The target is a polysaccharide biosynthesis/export family protein from Rhodospirillaceae.

Target sequence: MTTRTIGALFLGLALAACSYLPSAPAPAQTDAGTAGRSAPVDSHQPSAVPGSSYFLAPGDVLQISVWGEEKLDLEVLVLPSSQISFPLVGELSTRGKTPDTLRDEIRDRLKVYIPNAEVTVSVKAPLGHAYHVVGQVNKPGEIVNSRNITVMQALSIAGGVTPFADEGGIIVLRRTSDGEVSFPFPYKDVIRGRSLDQDIVLKPGDVIVVPTAGLLF

Starting minibinder: DDEEFFSYVLSLGNEFLSKYPSPEVRKLFSSFFQNYRRNRPSYPKKNKALAQKQFFQQFEAQKEIVERRKEELEEERRRRRRRRRRRR

Structure prediction before any mutation:
């Protein structure tokens, strides 16, 4: 005989719904400085199309609202699989989609249940677009931005390099399926308007390393 | 714990399906539960409570809108039957 303790535990969870309010502070930022390795010459260029549309990424938090439907105004997490889940619609892939194309797809699928649905998709928290700047910058740490940004834009958001920076040793670390690769960043050339194709657009998870000037011998 | 949470919501879903035993409603809810179960290992531990809150909110919204839509279609069918009887 299996005795199920039903209902009483989950009625207590109705009171625990008040504890859904996260009281946990943001975790302390970690300065994971992995610096100093020489970068190979990169024969395999990253995409250099700045100012592209915002593409949804795993970790993004969306606000999806349907006009006139109070219960369809929901925060939705983009899963590591690049999928979201929304009532009546089910799972949708966000891969290669913007908020606008996702909105149109949700609206079309909702028509079975809500014939004149008006849907809004917005990025509440672009947490899937996190970049890290470590080393000799004025504001090291995590950068979260709703736009695709370049290396120079990230350095600017980090407050610029310090006087102790090795400007010639700046690299971008990127994790790929084959391991971590590095791209040298010719900072001095780019700030002088040269090698502008090397001011690449960052991908989520990229780390910019600004080494300390190792003078010399 | 998350397994107790899922079992509770699943029991509520089965209760709803007994009230609305249509193939399309069953498919809608079974895929909703299967999707949550499949994606469960992907949630970081720090986001577990958020994931449960979002899942429950989506479950309740789905139930209410399906119920409302079924009632609207049934009332529409009743109005069409009354018009046909009056014309004959």
């Amino acid at each position: 005989m299996t005795t199920r303790t039903i209902g009483a535990l989950f009625l207590g969870l109705a009171l625990a719904a008040c504890s859904y309010l996260p009281s946990a502070p943001a975790p302390a930022q970690t300065d994971a400085g992995t610096a100093g390795r020489s970068a190979p010459v990169d024969s395999h260029q990253p995409s250099a199309v700045p100012g592209s549309s915002y593409f949804l990424a795993p970790g993004d938090v969306l606000q999806i609202s349907v006009w006139g439907e109070e219960k369809l105004d929901l925060e939705v997490l983009v899963l590591p699989s690049s999928q979201i889940s929304f009532p009546l619609v089910g799972e949708l892939s966000t891969r290669g989609k913007t908020p606008d194309t996702l909105r149109d797809e949700i609206r079309d699928r909702l028509k079975v249940y809500i014939p004149n649905a008006e849907v809004t998709v917005s990025v509440k928290a672009p947490l899937g677009h996190a970049y890290h700047v470590v080393g000799q910058v004025n504001k090291p740490g995590e950068i979260v931005n709703s736009r695709n940004i370049t290396v120079m834009q990230a350095l600017s958001i980090a407050g610029g390099v310090t006087p102790f920076a090795d400007e010639g040793g700046i690299i971008v670390l990127r994790r790929t399926s084959d391991g971590e690769v590095s791209f040298p960043f010719p900072y001095k050339d780019v700030i002088r308007g040269r090698s502008l194709d090397q001011d690449i657009v960052l991908k989520p998870g990229d780390v910019i390393v600004v080494p300390t000037a190792g003078l010399l011998f | 714990d998350d397994e107790e949470f899922f079992s509770y919501v699943l029991s509520l879903g089965n209760e709803f399906l007994s009230k609305y035993p249509s193939p399309e409603v069953r498919k809608l809810f079974s895929s909703f539960f299967q999707n949550y179960r499949r994606n469960r290992p992907s949630y970081p531990k720090k986001n577990k409570a958020l994931a449960q809150k979002q899942f429950f909110q989506q479950f309740e919204a789905q139930k209410e809108i399906v119920e409302r839509r079924k009632e609207e279609l049934e009332e529409e069918r009743r109005r069409r039957r009354r018009r046909r009887r009056r014309r004959r």

All structures and outcomes described here came from computational prediction, and no affinity was measured.

## Mutant 1: Q54F

Q54F was predicted to be strongly deleterious. Gln54, on the binder's third helix, had hydrogen-bonded to the backbone of target Glu75, in a strand. The mutant had no reliable docking arrangement, possibly because a broad, rigid ring fitted poorly against that strand.

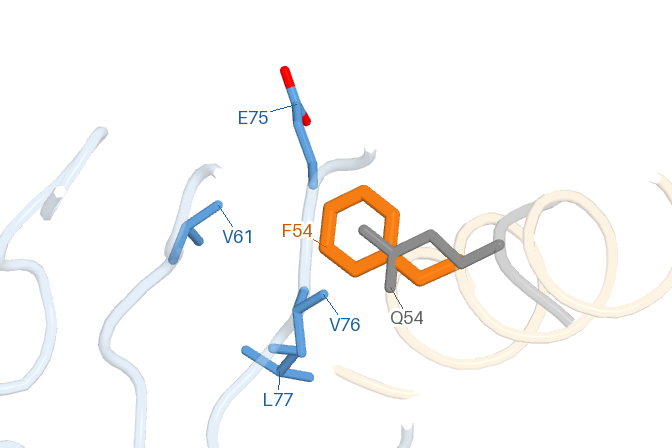
Q54F near target Val61, Glu75, Val76 and Leu77, with the old side chain gray, the new one orange and target residues blue. Throughout, dashed lines are the polar contacts of just the one model drawn; the text counts only contacts that most of the models share.

## Mutant 2: Q62F

For Q62F, the prediction was also strongly deleterious. Binder Gln62, further along helix 3, had rested against target Leu88 and hydrogen-bonded to its backbone. Phenylalanine added bulk and could not form that bond, which may explain why no convincing complex emerged.

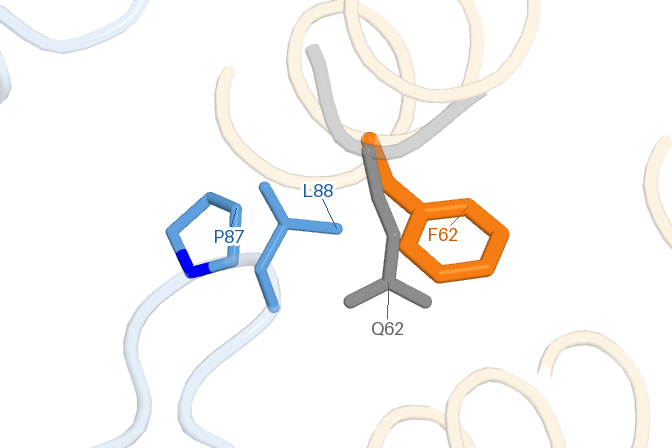
Q62F beside target Pro87 and Leu88.

## Mutant 3: L28A/I65R

L28A/I65R was predicted to be highly deleterious. Leu28 on binder helix 2 had touched target Leu88, while Ile65 on helix 3 had nestled against target Leu72, Leu88 and Ile114. Placement of the mutant was uncertain. Either shortening one side chain or bringing a charge into this hydrophobic patch could have been responsible.

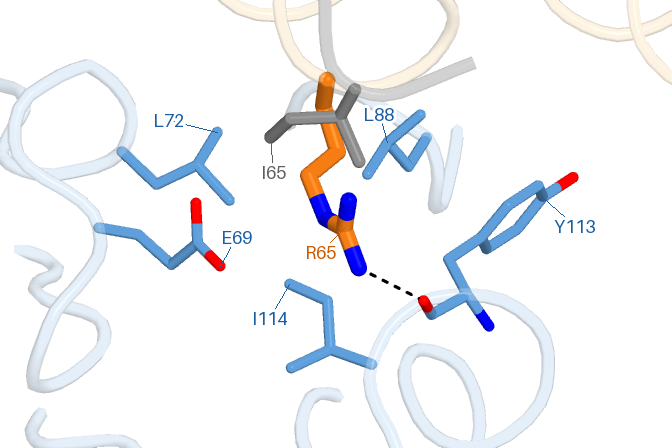
I65R among target Glu69, Leu72, Leu88, Tyr113 and Ile114.

## Mutant 4: E4P/S42A

E4P/S42A came out neutral in the prediction and was not kept. Position 4, on binder helix 1, had no persistent target contact as either residue. Ser42 on helix 2 had touched target Pro80 and alanine did not, suggesting that this contact contributed little.

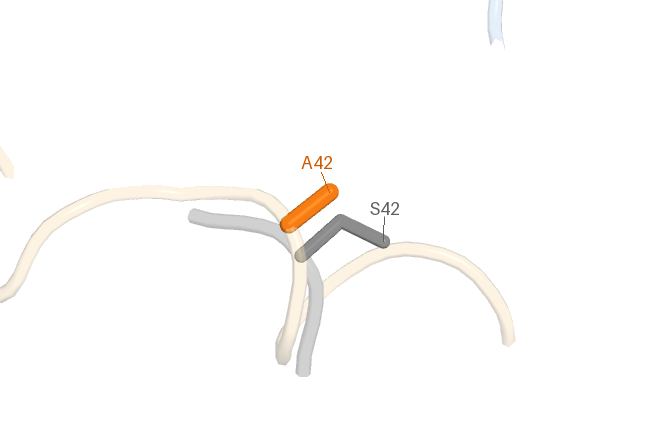
S42A, with no target residue close enough to be drawn.

## Mutant 5: A61Y

A61Y had a strongly deleterious predicted effect. Ala61 on binder helix 3 had lain against target Lys71, and with tyrosine the binder could not be placed reliably. The helix probably approached the target too closely here to admit a large ring.

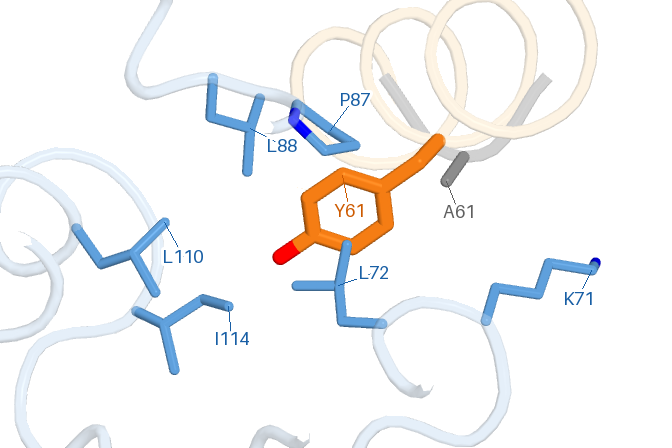
A61Y with target Lys71, Leu72, Pro87 and Leu88.

## Mutant 6: A49P/Q54F

The pair A49P/Q54F was predicted to be deleterious, and its docking was uncertain. Ala49 on binder helix 3 had made no lasting target contact, while phenylalanine again removed the bond from Gln54 to the target's Glu75 backbone. The penalty was smaller than for Q54F alone, a difference the contacts did not explain.

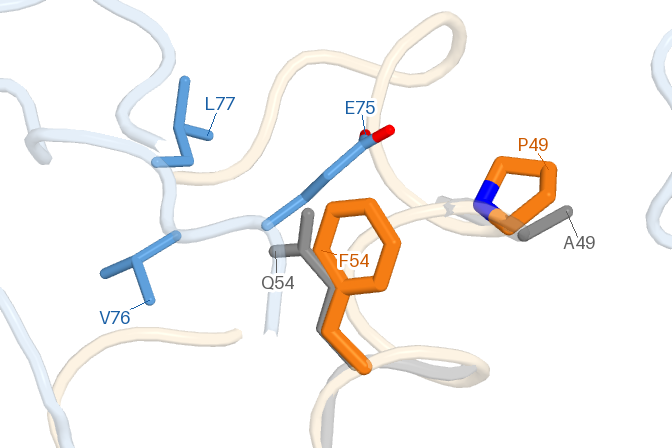
A49P/Q54F, with target Glu75, Val76 and Leu77.

## Mutant 7: Q58S/I65M

Q58S/I65M was deleterious by prediction. On binder helix 3, Gln58 had hydrogen-bonded to the backbone and side chain of target Ser85. The shorter serine kept only the contact with target Pro87. Met65 still touched target Leu72 and Leu88 but missed Ile114, and the binder shifted. Either mutation could have contributed.

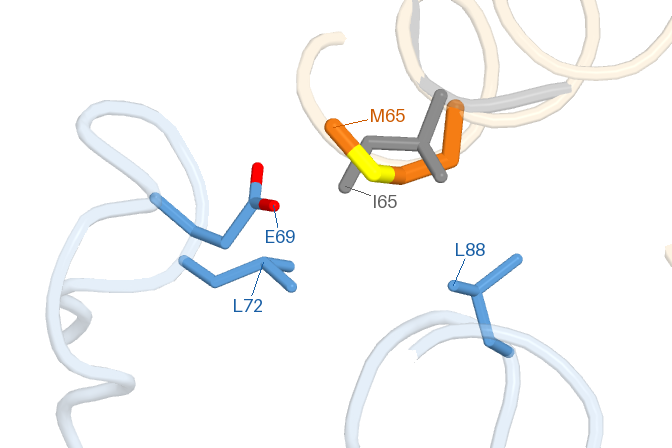
I65M near target Glu69, Leu72 and Leu88.

## Mutant 8: E64A

E64A was predicted to be beneficial and became the baseline. Glu64 on binder helix 3 had formed a salt bridge with target Lys71. Alanine gave this up but still touched the lysine, and the binder moved. Exposed salt bridges often contribute little because water competes for the charges, and the small, helix-favoring alanine may have allowed a better fit.

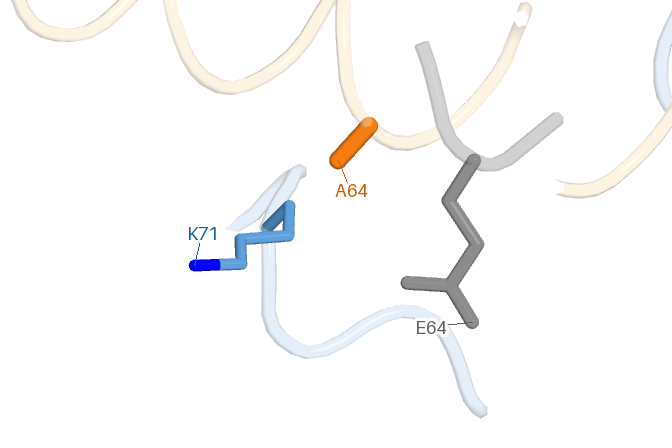
E64A opposite target Lys71.

## Mutant 9: N39P

The predicted effect of N39P was severely deleterious. Asn39 on binder helix 2 had contacted target Leu79 and hydrogen-bonded to Glu91. No dependable complex was found with proline, which could not donate that bond and may also have distorted the helix.

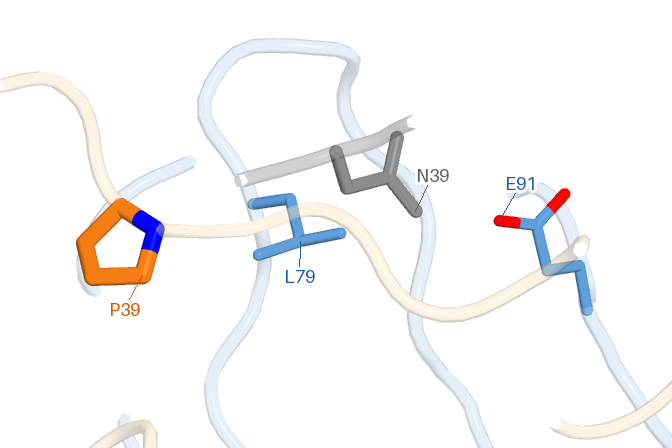
N39P near target Leu79 and Glu91.

## Mutant 10: F5L/K46E

F5L/K46E was predicted to be beneficial, and both mutations joined E64A in the baseline. Neither position 5 on binder helix 1 nor position 46 in a loop had steady target contacts, before or after. However, the binder repositioned so that its Asn47 met target Leu77, Gln57 met Leu74, and Gln58 settled against Ser85. The benefit therefore appeared indirect and could not be assigned to either mutation.

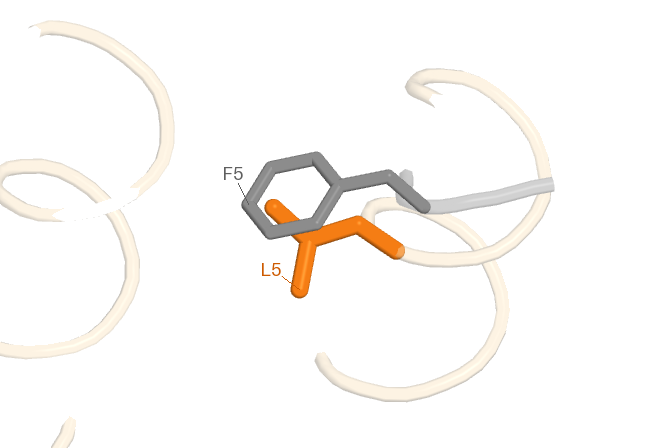
F5L, with no target residue within drawing range.

## Mutant 11: E24L/Q62M

Predictions classed E24L/Q62M as strongly deleterious. Glu24 on binder helix 2 had only grazed target Tyr113, and leucine made no lasting contact. Met62 touched target Pro87, giving up glutamine's packing and backbone bond at Leu88, while binder Gln58 stopped packing against target Ser85. The losses at Leu88 were a plausible cause, although E24L could not be excluded.

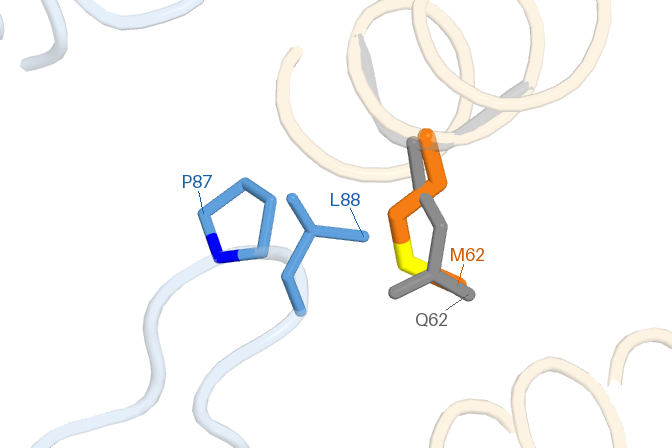
Q62M with target Pro87 and Leu88.

## Mutant 12: I65L

I65L was predicted to be severely deleterious. Leucine retained the contacts with target Leu72 and Leu88 but lost Ile114, and binder Gln62 no longer packed against Leu88. Since the two isomers differ in where they branch, this patch seemed to require a particular shape as well as hydrophobicity.

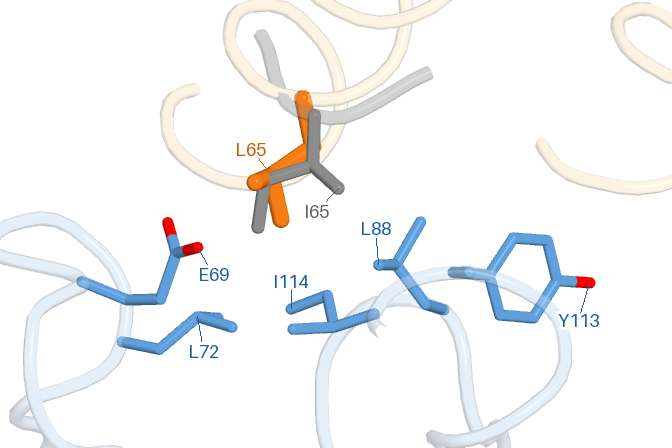
I65L surrounded by target Glu69, Leu72, Leu88, Tyr113 and Ile114.

## Mutant 13: Y43W/Q58Y

For Y43W/Q58Y, the predicted outcome was strongly deleterious. Tyr43, in a binder loop, had covered target Leu77 and Leu79, while Gln58 had bonded to target Ser85 and rested on Pro87. The mutant found no reliable placement. Both replacements were larger, so crowding at either site, or loss of the Ser85 bonds, could have been the cause.

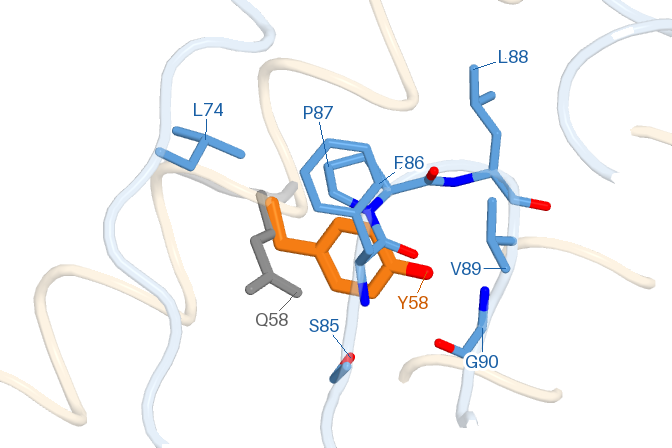
Q58Y near target Leu74, Ser85, Phe86, Pro87 and Leu88.

## Mutant 14: Q54D/A61N

Q54D/A61N was predicted to be highly deleterious, and its position on the target was unresolved. In this baseline, binder Gln54 had bonded to the backbone of target Glu75 and Leu77 and touched Glu75 and Val76. Binder Ala61 had fitted against target Lys71 and Pro87. Aspartate may have been too short or been repelled by Glu75, and asparagine may have crowded position 61.

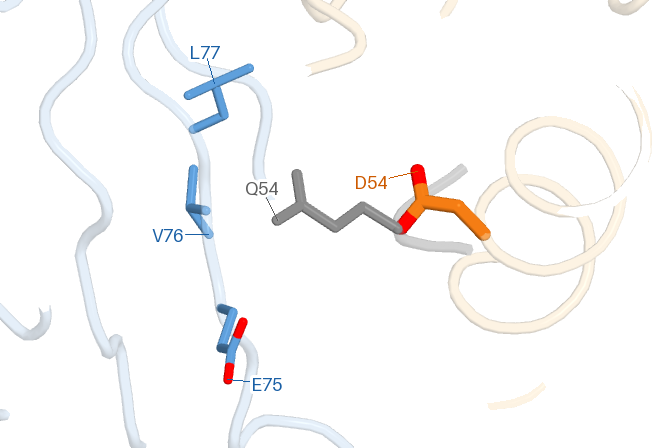
Q54D beside target Glu75, Val76 and Leu77.

## Mutant 15: R38K

R38K was predicted to be neutral, leaving the baseline unchanged. Lysine, like the arginine it replaced on binder helix 2, formed a salt bridge with target Glu91. Either positively charged side chain apparently sufficed.

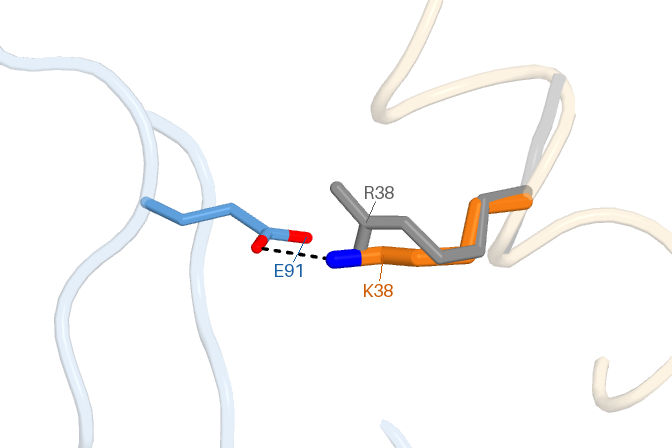
R38K facing target Glu91.

## Mutant 16: R38K/Q54M

Together, R38K/Q54M gave a beneficial prediction, and both entered the baseline. Binder Lys38 maintained the salt bridge to target Glu91. Met54 exchanged glutamine's backbone hydrogen bonds for nonpolar contact with target Val76 and Leu77. Because R38K alone had been neutral, Q54M probably supplied the gain. The bonds were thus dispensable, and flexible, unbranched methionine may have fitted where phenylalanine, on an earlier baseline, had not.

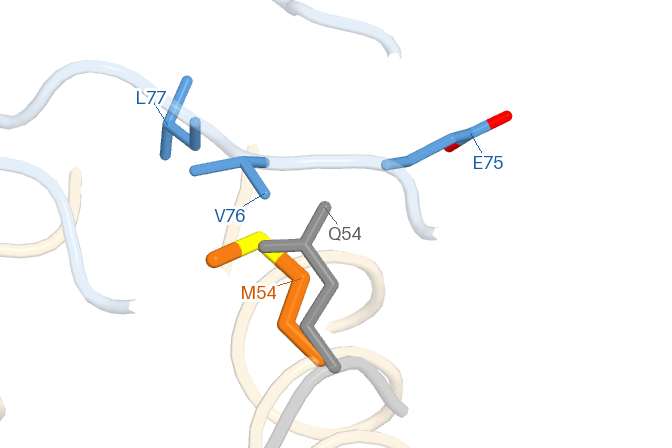
Q54M alongside target Glu75, Val76 and Leu77.

## Mutant 17: F55K

F55K was strongly deleterious in the prediction. Phe55 on binder helix 3 had no persistent target contact, so interface contacts did not explain why docking became unreliable. The ring may have supported the binder's own fold in a way that a charged lysine could not.

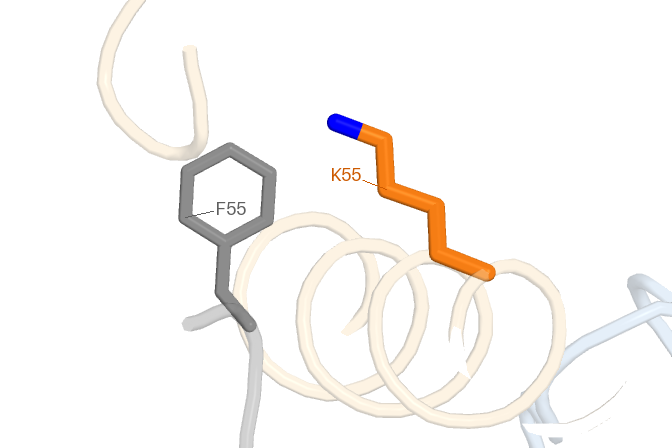
F55K, with no target residue near enough to appear.

## Mutant 18: N39S/Q62L

N39S/Q62L was predicted to be strongly deleterious. Binder Ser39 only brushed target Leu79 and lacked asparagine's hydrogen bond to Glu91. Binder Leu62 still touched target Leu88 but could not bond to its backbone. The binder shifted, and its Gln57 left target Leu74. Each mutation removed a hydrogen bond, so their effects could not be separated.

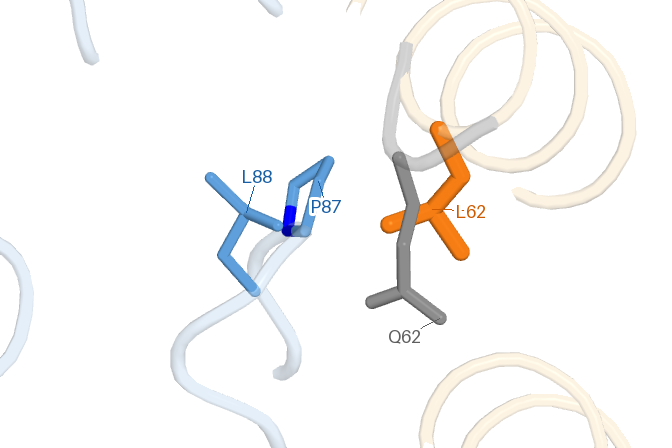
Q62L next to target Pro87 and Leu88.

## The resulting design

The best design was mutant 16, which carried F5L/R38K/K46E/Q54M/E64A. It had a confidently modelled interface and was predicted to be a large improvement on the start.

Its sequence: DDEELFSYVLSLGNEFLSKYPSPEVRKLFSSFFQNYRKNRPSYPKENKALAQKMFFQQFEAQKAIVERRKEELEEERRRRRRRRRRRR

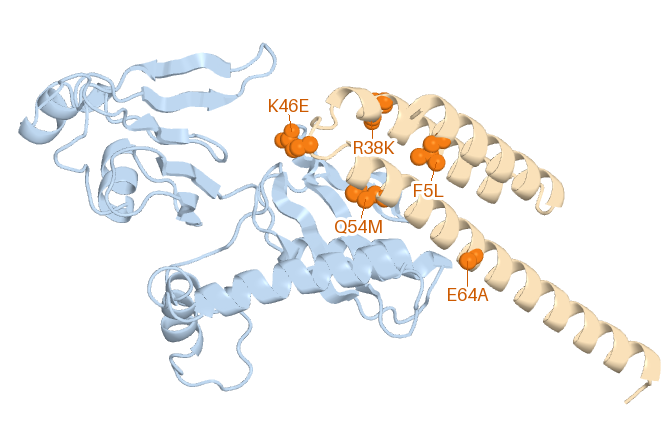
The whole final complex, with the target pale blue, the binder pale orange and side chains that differ from the start shown as orange spheres.

## What the target wanted

The predictions favored an interface carried mainly by binder helix 3. Against the target's strands, they preferred flexible, nonpolar Met54 on Val76 and Leu77, flanked by binder Leu50 on target Val61 and binder Gln57 on target Leu74. Glutamines at 58 and 62 supplied hydrogen bonds to target Ser85 and the Leu88 backbone, and every mutant replacing either fared worse, though usually with a second mutation present.

Near target Lys71, small alanines were favored at binder positions 61 and 64. Position 65 suited isoleucine against target Leu72 and Leu88. Its Ile114 contact was absent from the best design, so that contact alone was unlikely to explain the preference. Binder Arg68 paired with target Glu69 but was never varied.

On helix 2, the predictions accepted lysine or arginine at 38 and favored keeping Asn39, both engaging target Glu91. Binder Leu28 lay against target Leu88 and Tyr113, while the binder's loop residues Tyr43 and Asn47 covered target Leu79 and Leu77, respectively.

The predictions disfavored the aromatic rings tried at 54, 61 and 62, proline at 39, leucine at 65, and lysine in place of Phe55. Overall, they favored side chains that matched the available space, with hydrogen-bonding partners retained for target Ser85, Leu88 and Glu91.